# Nanobody variants against a SKP1-like protein

The target was the SKP1-like protein of Selaginella moellendorffii.

Target sequence: MVKVTLKSAEGDVFEVDEELALESLMVKNMIEDVGLDSAISLPNVSSTILAKVIEYIKFHMDAQKDGSKKTSEEIKAFDDDFVNVGIPTLFEMVLASNYLNVKSLLSLTCNTVANMIKTKPPAEVKEMFTSAKQAKA

Starting nanobody, numbered sequentially along the chain: QVQLQESGGGLVEAGGSLRLSCLGSGLTGDIFLNGWFRQAPGKEREFVASILLLSGATNYADSVKGRFTISRDNAKNTVYLQMSSLKPEDTAVYYCAGLGSRARSVWGQGTQVTVSS

Here is the predicted structure of the unmutated complex.
């Protein structure tokens, strides 16, 4: 099995199967440009978030393989639990899935945030903005 | 550093229309959710509208539904608030806000909207 080296924003190294790496269109394009022998630097993705993206991709790849025993209910349960994270982490997952062009994860995370926004009362939406740490001007 | 700058405020007669703009600069690609808020004299800042960057999903305060429309032009890093059927109670300083990665927010300095009867 061919391995691909991914390097996070912090410089942490993640060794993944090429099949997994190719599920990211951005990584796929980088491999086509520079080959497999070079580490693929991902300066916009933290180690924590990259680990989550890899976990997501691996679960779904395994679920699609022949002989998989995972039902559609089990896959939905994984997805529901996967996005049951704090709001800051969820936003970072949206950005990372968009940056890496992992379409199914982008759809999952965007839909999750959209549903949260649609169902929140105005006071709670205000709290999301006011409780966040203010960015340096 | 991310900065937001509102423009387009002013004096308008009741029933009129006004379009506010919020221009983002700096590393604005990290912002997921943009919002408009307003604060009338002596009152707390209140939510007006929000738009989710990637899906375009919107949310509005009940007091502005059907009269205000939020939109975003990603190429220009600009968020708009189209206000119509304006009422004197819409008079306020309007603030643009962005919510981004690492649990960070950014706010503009505000633009005054005054609706005369």

All structures and effects on binding described here were computed, and none was measured.

1. L99W had a negative predicted effect. In the starting design, Leu99 of CDR3 lay against the target's Phe91, Met128 and Phe129, whereas the tryptophan variant could not be placed reliably on the target. Tryptophan suits nonpolar neighbours, but its rigid double ring may have been too large for this space.

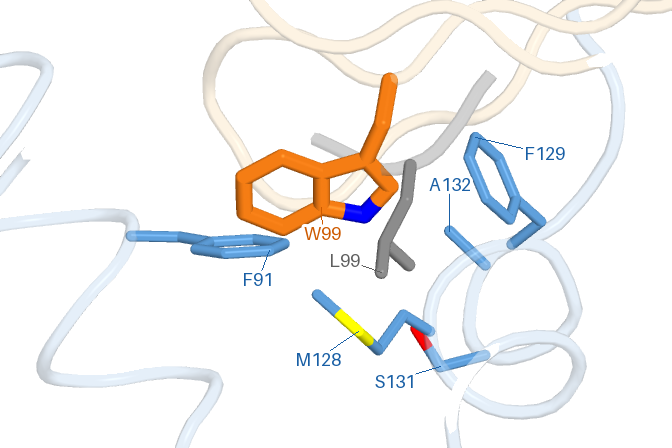
Close-up of L99W with target Phe91, Met128 and Phe129, showing the old side chain in gray, the new one in orange and target residues in blue. Here and below, any dashes link polar atoms that lie close in one sampled model; the text goes by what most predictions agree on, which may be fewer bonds.

2. For L52W/R104M/S105L, the predicted effect was negative. Leu52 in CDR2 had rested on target Val113 and Ala114. In CDR3, Arg104 had only grazed the target's tail, while Ser105 had hydrogen-bonded to the backbone of target Phe129, Lys133 and Ala135. The variant's binding mode was uncertain. Crowding at 52 or the lost hydroxyl at 105 might explain this, but the substitutions could not be judged separately.

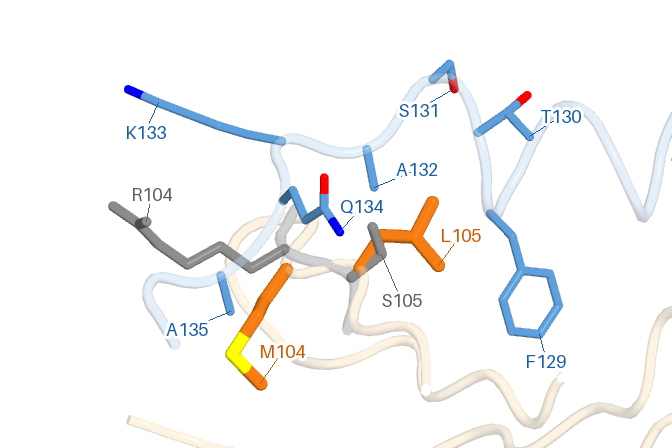
Close-up of S105L and R104M with the target stretch from Phe129 to Ala135.

3. The predicted effect of L54D was negative. Leu54 in CDR2 had contacted target Val94, Asn98 and Cys110, and no dependable complex emerged with aspartate. Shielding a carboxylate from water without a compensating charge is costly, which probably made it a poor match for this largely nonpolar patch.

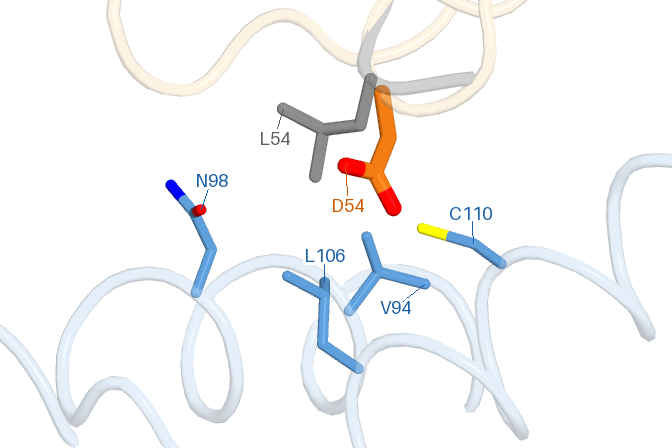
Close-up of L54D with target Val94, Asn98, Leu106 and Cys110.

4. L54V/G98Y/L99V gave a negative predicted effect. It shortened two leucines that contacted target helices and put a large ring at CDR3 position 98, where glycine had lightly touched target Phe129. The nanobody's placement became unclear. Lost packing and new crowding were both plausible causes.

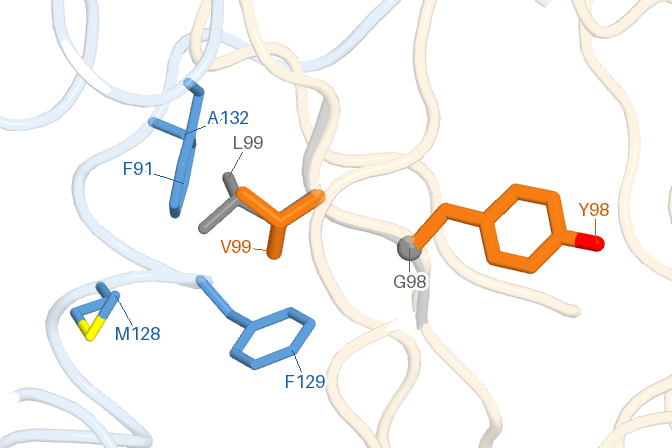
Close-up of L99V and G98Y with target Phe91, Met128 and Phe129.

5. With L54H, the predicted effect was negative. Leucine's contacts with target Val94, Asn98 and Cys110 gave way to an unresolved interface. Histidine's flat, polar ring presumably fitted this patch less well than a branched hydrocarbon.

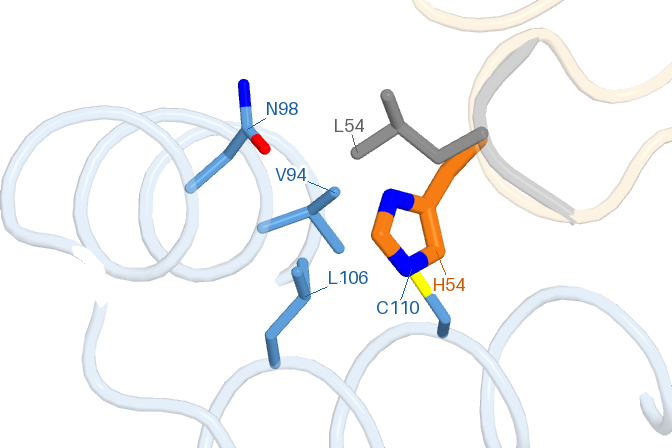
Close-up of L54H with target Val94, Asn98, Leu106 and Cys110.

6. D30S/G35W/L54Y was predicted to have a negative effect. In CDR1, Asp30 had brushed target Leu95 and Gly35 had brushed target Phe129, while Leu54 had occupied the patch by target Cys110. The variant had no well-defined position on the target. Either new aromatic ring could have obstructed it, although neither was tested alone. The starting design remained the running best.

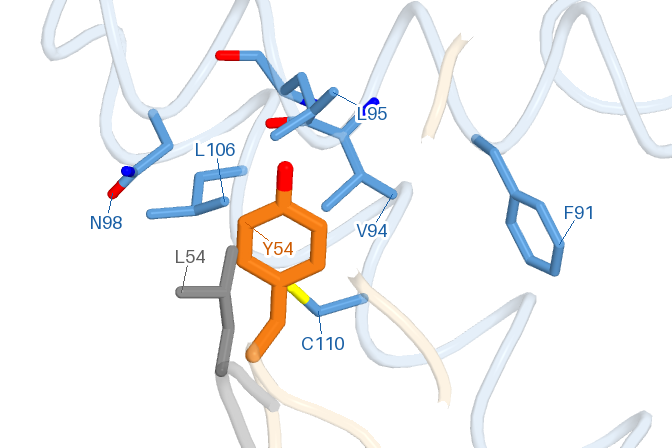
Close-up of L54Y with target Val94, Leu95, Asn98, Leu106 and Cys110.

7. L99F produced a negative predicted effect. No reliable arrangement replaced leucine's fit against target Phe91, Met128 and Phe129. Phenylalanine is also hydrophobic, so this result, like that for tryptophan, suggested that size and shape mattered here.

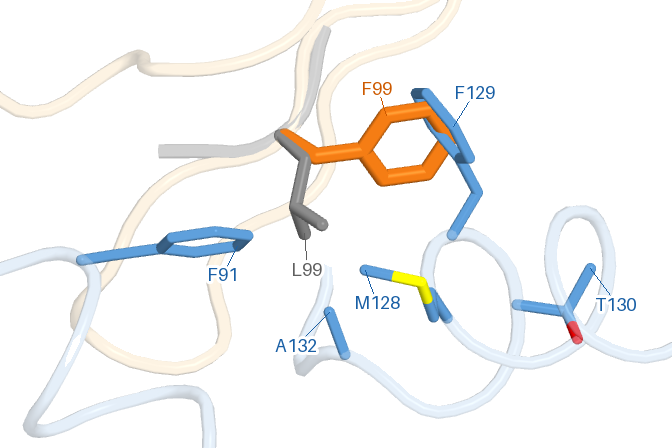
Close-up of L99F with target Phe91, Met128 and Phe129.

8. For L99D, the predicted effect was negative, and the interface could not be modelled with confidence. Aspartate offered a short, charged side chain to the target's methionine and phenylalanines, which are poor partners for a charge. Together, the variants at 99 pointed to a need for both nonpolar character and a leucine-like shape.

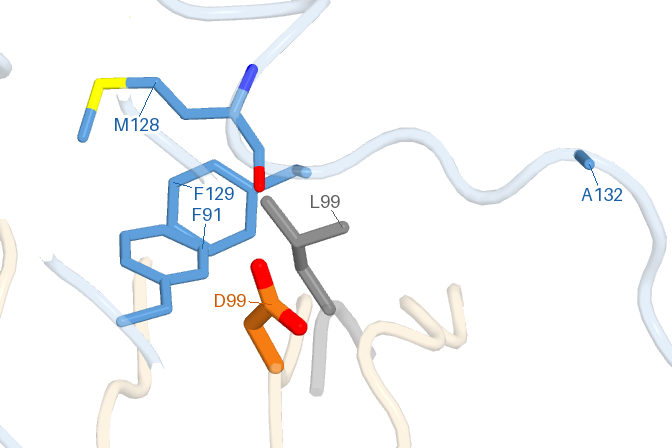
Close-up of L99D with target Phe91, Met128 and Phe129.

9. D30R/R102K/A103M had a positive predicted effect. In CDR3, Ala103 had made a backbone hydrogen bond with target Lys133, whereas Met103 instead lay against target Pro88 and Phe91. Lys102 kept the backbone hydrogen bond to target Glu92, and Arg30 only skimmed target Asn44 and Leu95. The nanobody's Ala57 also gained contact with target Ala114. Methionine's longer nonpolar reach was a plausible source of the gain, but it was not isolated. All three substitutions entered the running best.

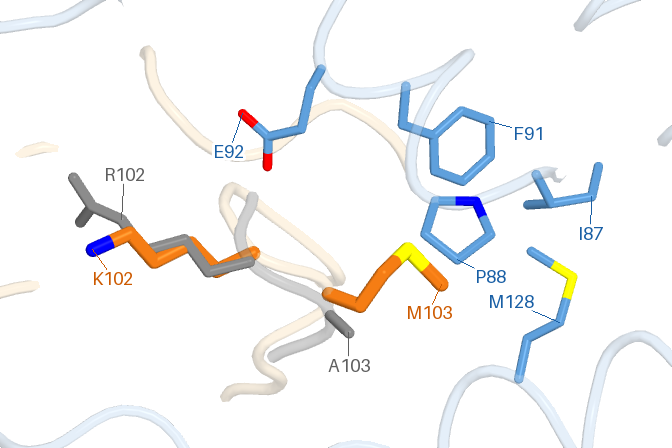
Close-up of A103M and R102K with target Ile87, Pro88, Phe91 and Glu92.

10. The predicted effect of G29V was positive. Gly29 in CDR1 had made no consistent contact, but valine met Ala135 in the target's tail. The neighbouring Thr28 gained a hydrogen bond to the backbone of target Lys136, while the nanobody's Gln1 lost contact with target Ala137. Valine may have helped by adding nonpolar surface and restricting a flexible loop. It was carried forward.

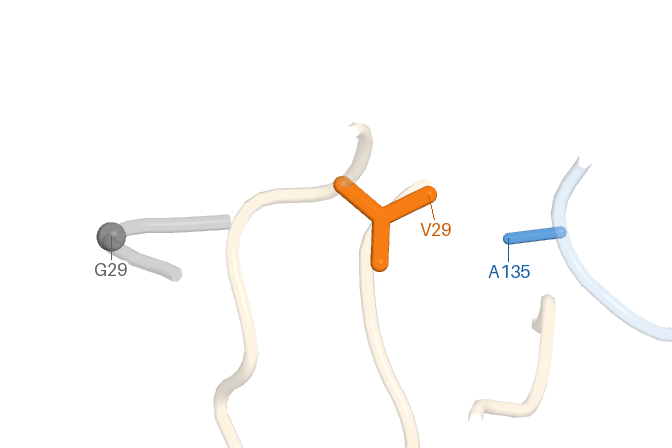
Close-up of G29V with target Ala135.

11. T28I/S101A/S105T showed a negative predicted effect. Ile28 lost threonine's hydrogen bond to target Lys136 and its contact with target Ala137. Position 101 in CDR3 stayed peripheral, near target Glu92. Thr105 retained the backbone bonds to target Lys133 and Ala135 and added packing and a hydrogen bond at target Phe129, and the nanobody's Met103 gained a backbone bond to target Lys133. However, its Val29 parted from target Ala135 and its Leu54 from target Asn98. A looser CDR1 hold on the tail may have outweighed the gains, though no single substitution could be blamed.

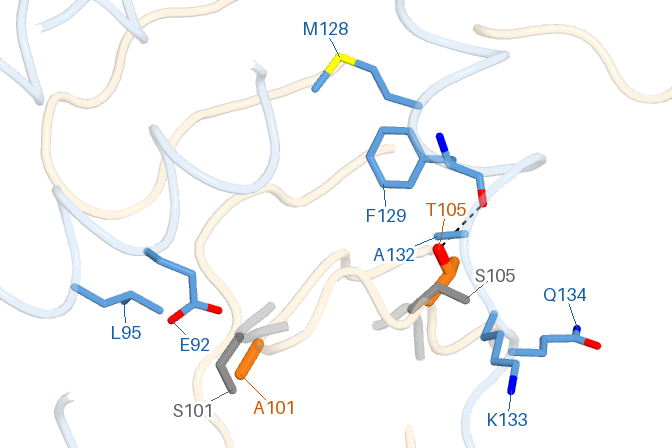
Close-up of S105T and S101A with target Glu92, Leu95, Phe129 and Lys133.

12. L99F, now made in a running best that carried the substitutions from variants 9 and 10, had a strongly negative predicted effect. Leu99 had been touching target Met128 and Phe129, and phenylalanine again left the binding mode undetermined. The added contacts elsewhere apparently did not offset a poorly fitting ring.

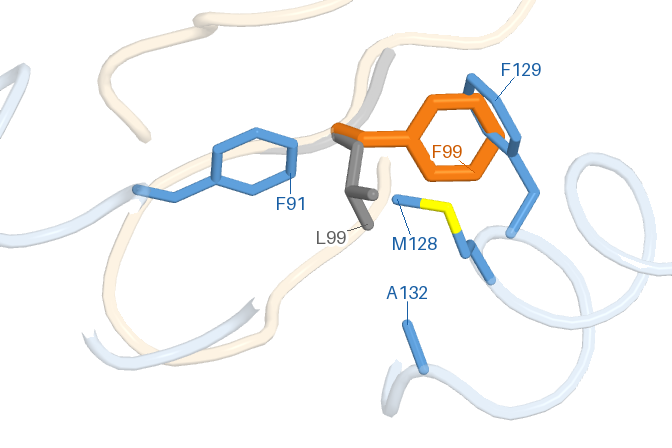
Close-up of L99F with target Phe91, Met128 and Phe129.

13. With L54I, the predicted effect was essentially neutral. Isoleucine kept leucine's contacts with target Asn98 and Cys110 and also reached target Leu106. Elsewhere, the nanobody's Leu33 replaced its Leu52 against target Ile117 and its Trp107 met target Thr130, while its Asn59 lost a hydrogen bond to the backbone of target Lys120. Unlike aspartate and histidine, isoleucine preserved both size and hydrophobicity, which probably explained the tolerance. The running best kept leucine.

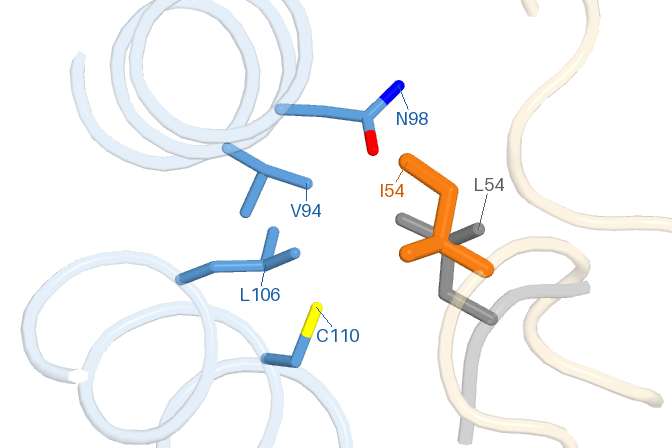
Close-up of L54I with target Val94, Asn98, Leu106 and Cys110.

14. R104K had a negligible predicted effect. Both side chains lay against target Lys133 and Ala135. Arginine's charge had been close to the like charge of target Lys133, an approach not seen with lysine, but the nanobody's Ala57 lost contact with target Ala114. Either long, basic residue seemed adequate, and arginine was retained.

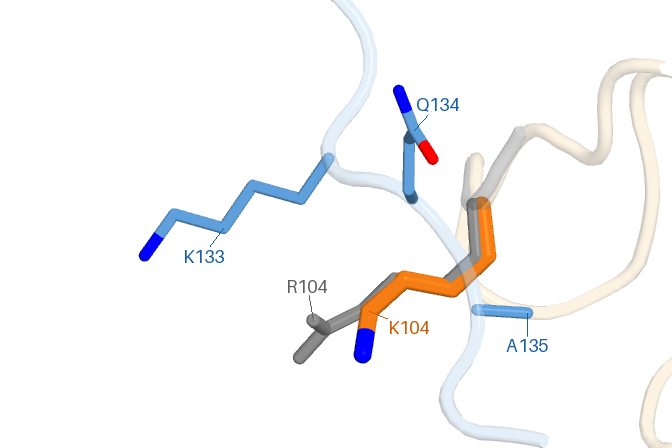
Close-up of R104K with target Lys133, Gln134 and Ala135.

15. For G35L, the predicted effect was strongly negative. Gly35 had made only slight contact with target Phe129, yet leucine there left no trustworthy model of the complex. The nanobody's Leu33, Phe37, Ala97 and Leu99 had all packed around that ring in the starting design, so glycine probably left room for it. The same reasoning could apply to G35W in variant 6.

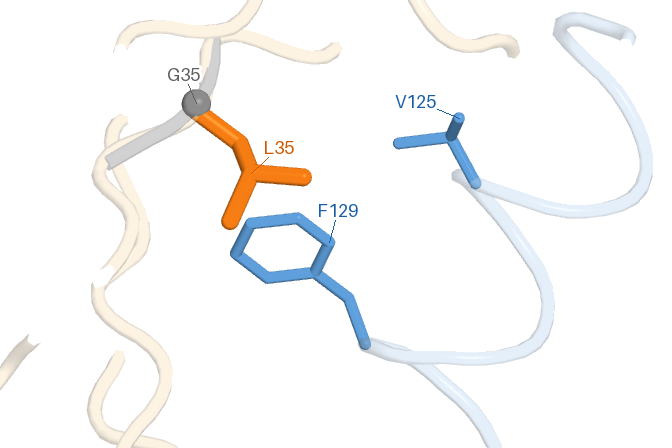
Close-up of G35L with target Val125 and Phe129.

16. F32V had a strongly positive predicted effect. Valine at this CDR1 position touched target Phe91 and Leu95, as phenylalanine had. The contacts changed elsewhere: the nanobody's Leu99 regained target Phe91, its Met103 reached target Ile87 and its Trp107 met target Thr130. Its Ala57 lost target Ala114, and its Asn59 lost the bond to target Lys120. The smaller side chain may have let CDR3 settle more closely around target Phe91. This variant became the running best.

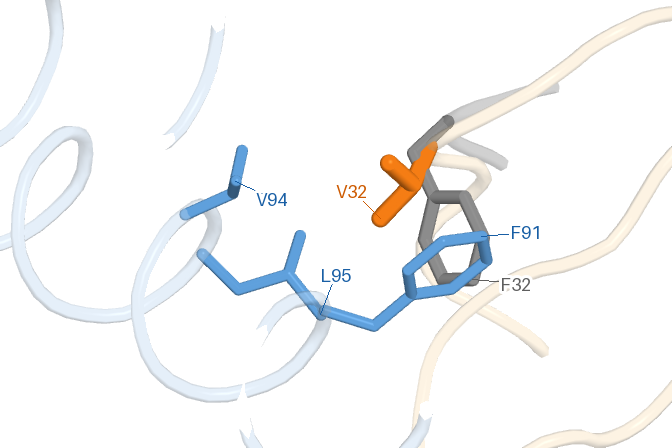
Close-up of F32V with target Phe91, Val94 and Leu95.

17. The predicted effect of N59D was close to neutral. Asn59 in CDR2 had leaned on target Ile117, whereas aspartate only grazed target Ile117 and Lys118 and formed no salt bridge. This position seemed to contribute little, and asparagine was kept.

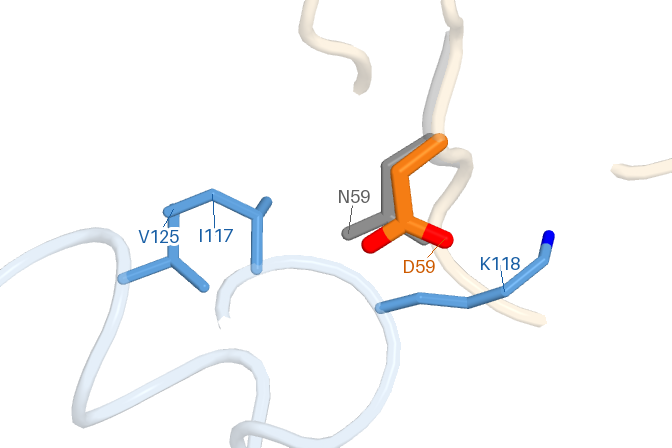
Close-up of N59D with target Ile117 and Lys118.

18. L52Q gave a strongly negative predicted effect. Leu52 had covered target Cys110, Val113 and Ala114 on one helix, and with glutamine the nanobody's position became uncertain. An amide needs hydrogen-bond partners, which these side chains were poorly suited to supply. Along with the less conclusive L52W combination, this suggested a preference for a medium-sized aliphatic residue.

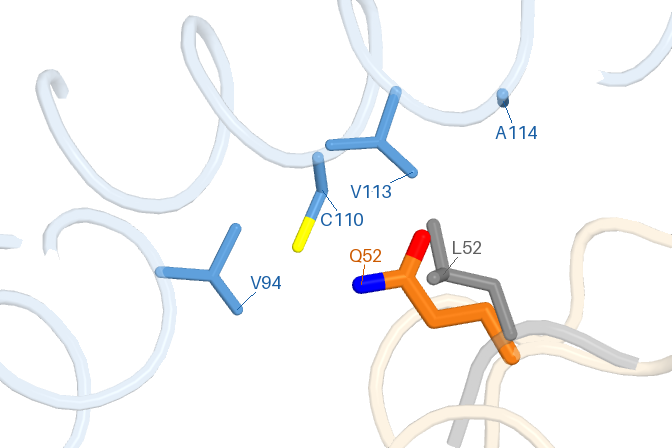
Close-up of L52Q with target Cys110, Val113 and Ala114.

The best design overall was variant 16, carrying G29V/D30R/F32V/R102K/A103M. Its interface was modelled with confidence, and its predicted binding was far better than that of the starting design.

Final sequence: QVQLQESGGGLVEAGGSLRLSCLGSGLTVRIVLNGWFRQAPGKEREFVASILLLSGATNYADSVKGRFTISRDNAKNTVYLQMSSLKPEDTAVYYCAGLGSKMRSVWGQGTQVTVSS

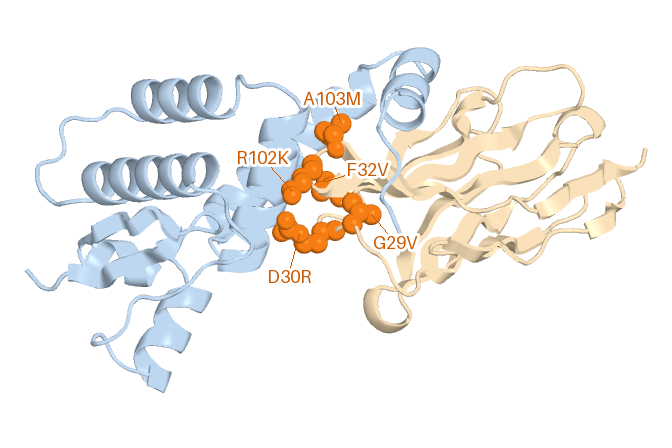
The whole final complex, with the target in pale blue, the nanobody in pale orange and side chains that differ from the start as orange spheres.

For this target, the predictions favored well-fitted aliphatic side chains against the nonpolar faces of its helices. Leu99 suited target Phe91, Met128 and Phe129, Leu52 suited target Cys110, Val113 and Ala114, and either leucine or isoleucine served at 54, near target Asn98. Around target Phe91, valine was much preferred to phenylalanine at 32, and Met103 added packing, although its benefit was seen only together with Arg30 and Lys102. Target Phe129 was surrounded by the nanobody's Leu33, Phe37, Ala97, Leu99 and Trp107, with Gly35 apparently leaving it space.

The favored design also held the target's tail through Val29, the hydrogen bond from Thr28 and the backbone bonds from Ser105. The nanobody's framework added a salt bridge from its Glu44 to target Lys126 and packing from its Phe47 on target Pro122 and Val125, neither of which was tested by substitution. Positions 59 and 104 tolerated the similar-sized replacements tried. The predictions argued against aromatic rings or aspartate at 99, aspartate or histidine at 54, glutamine at 52 and added bulk at 35.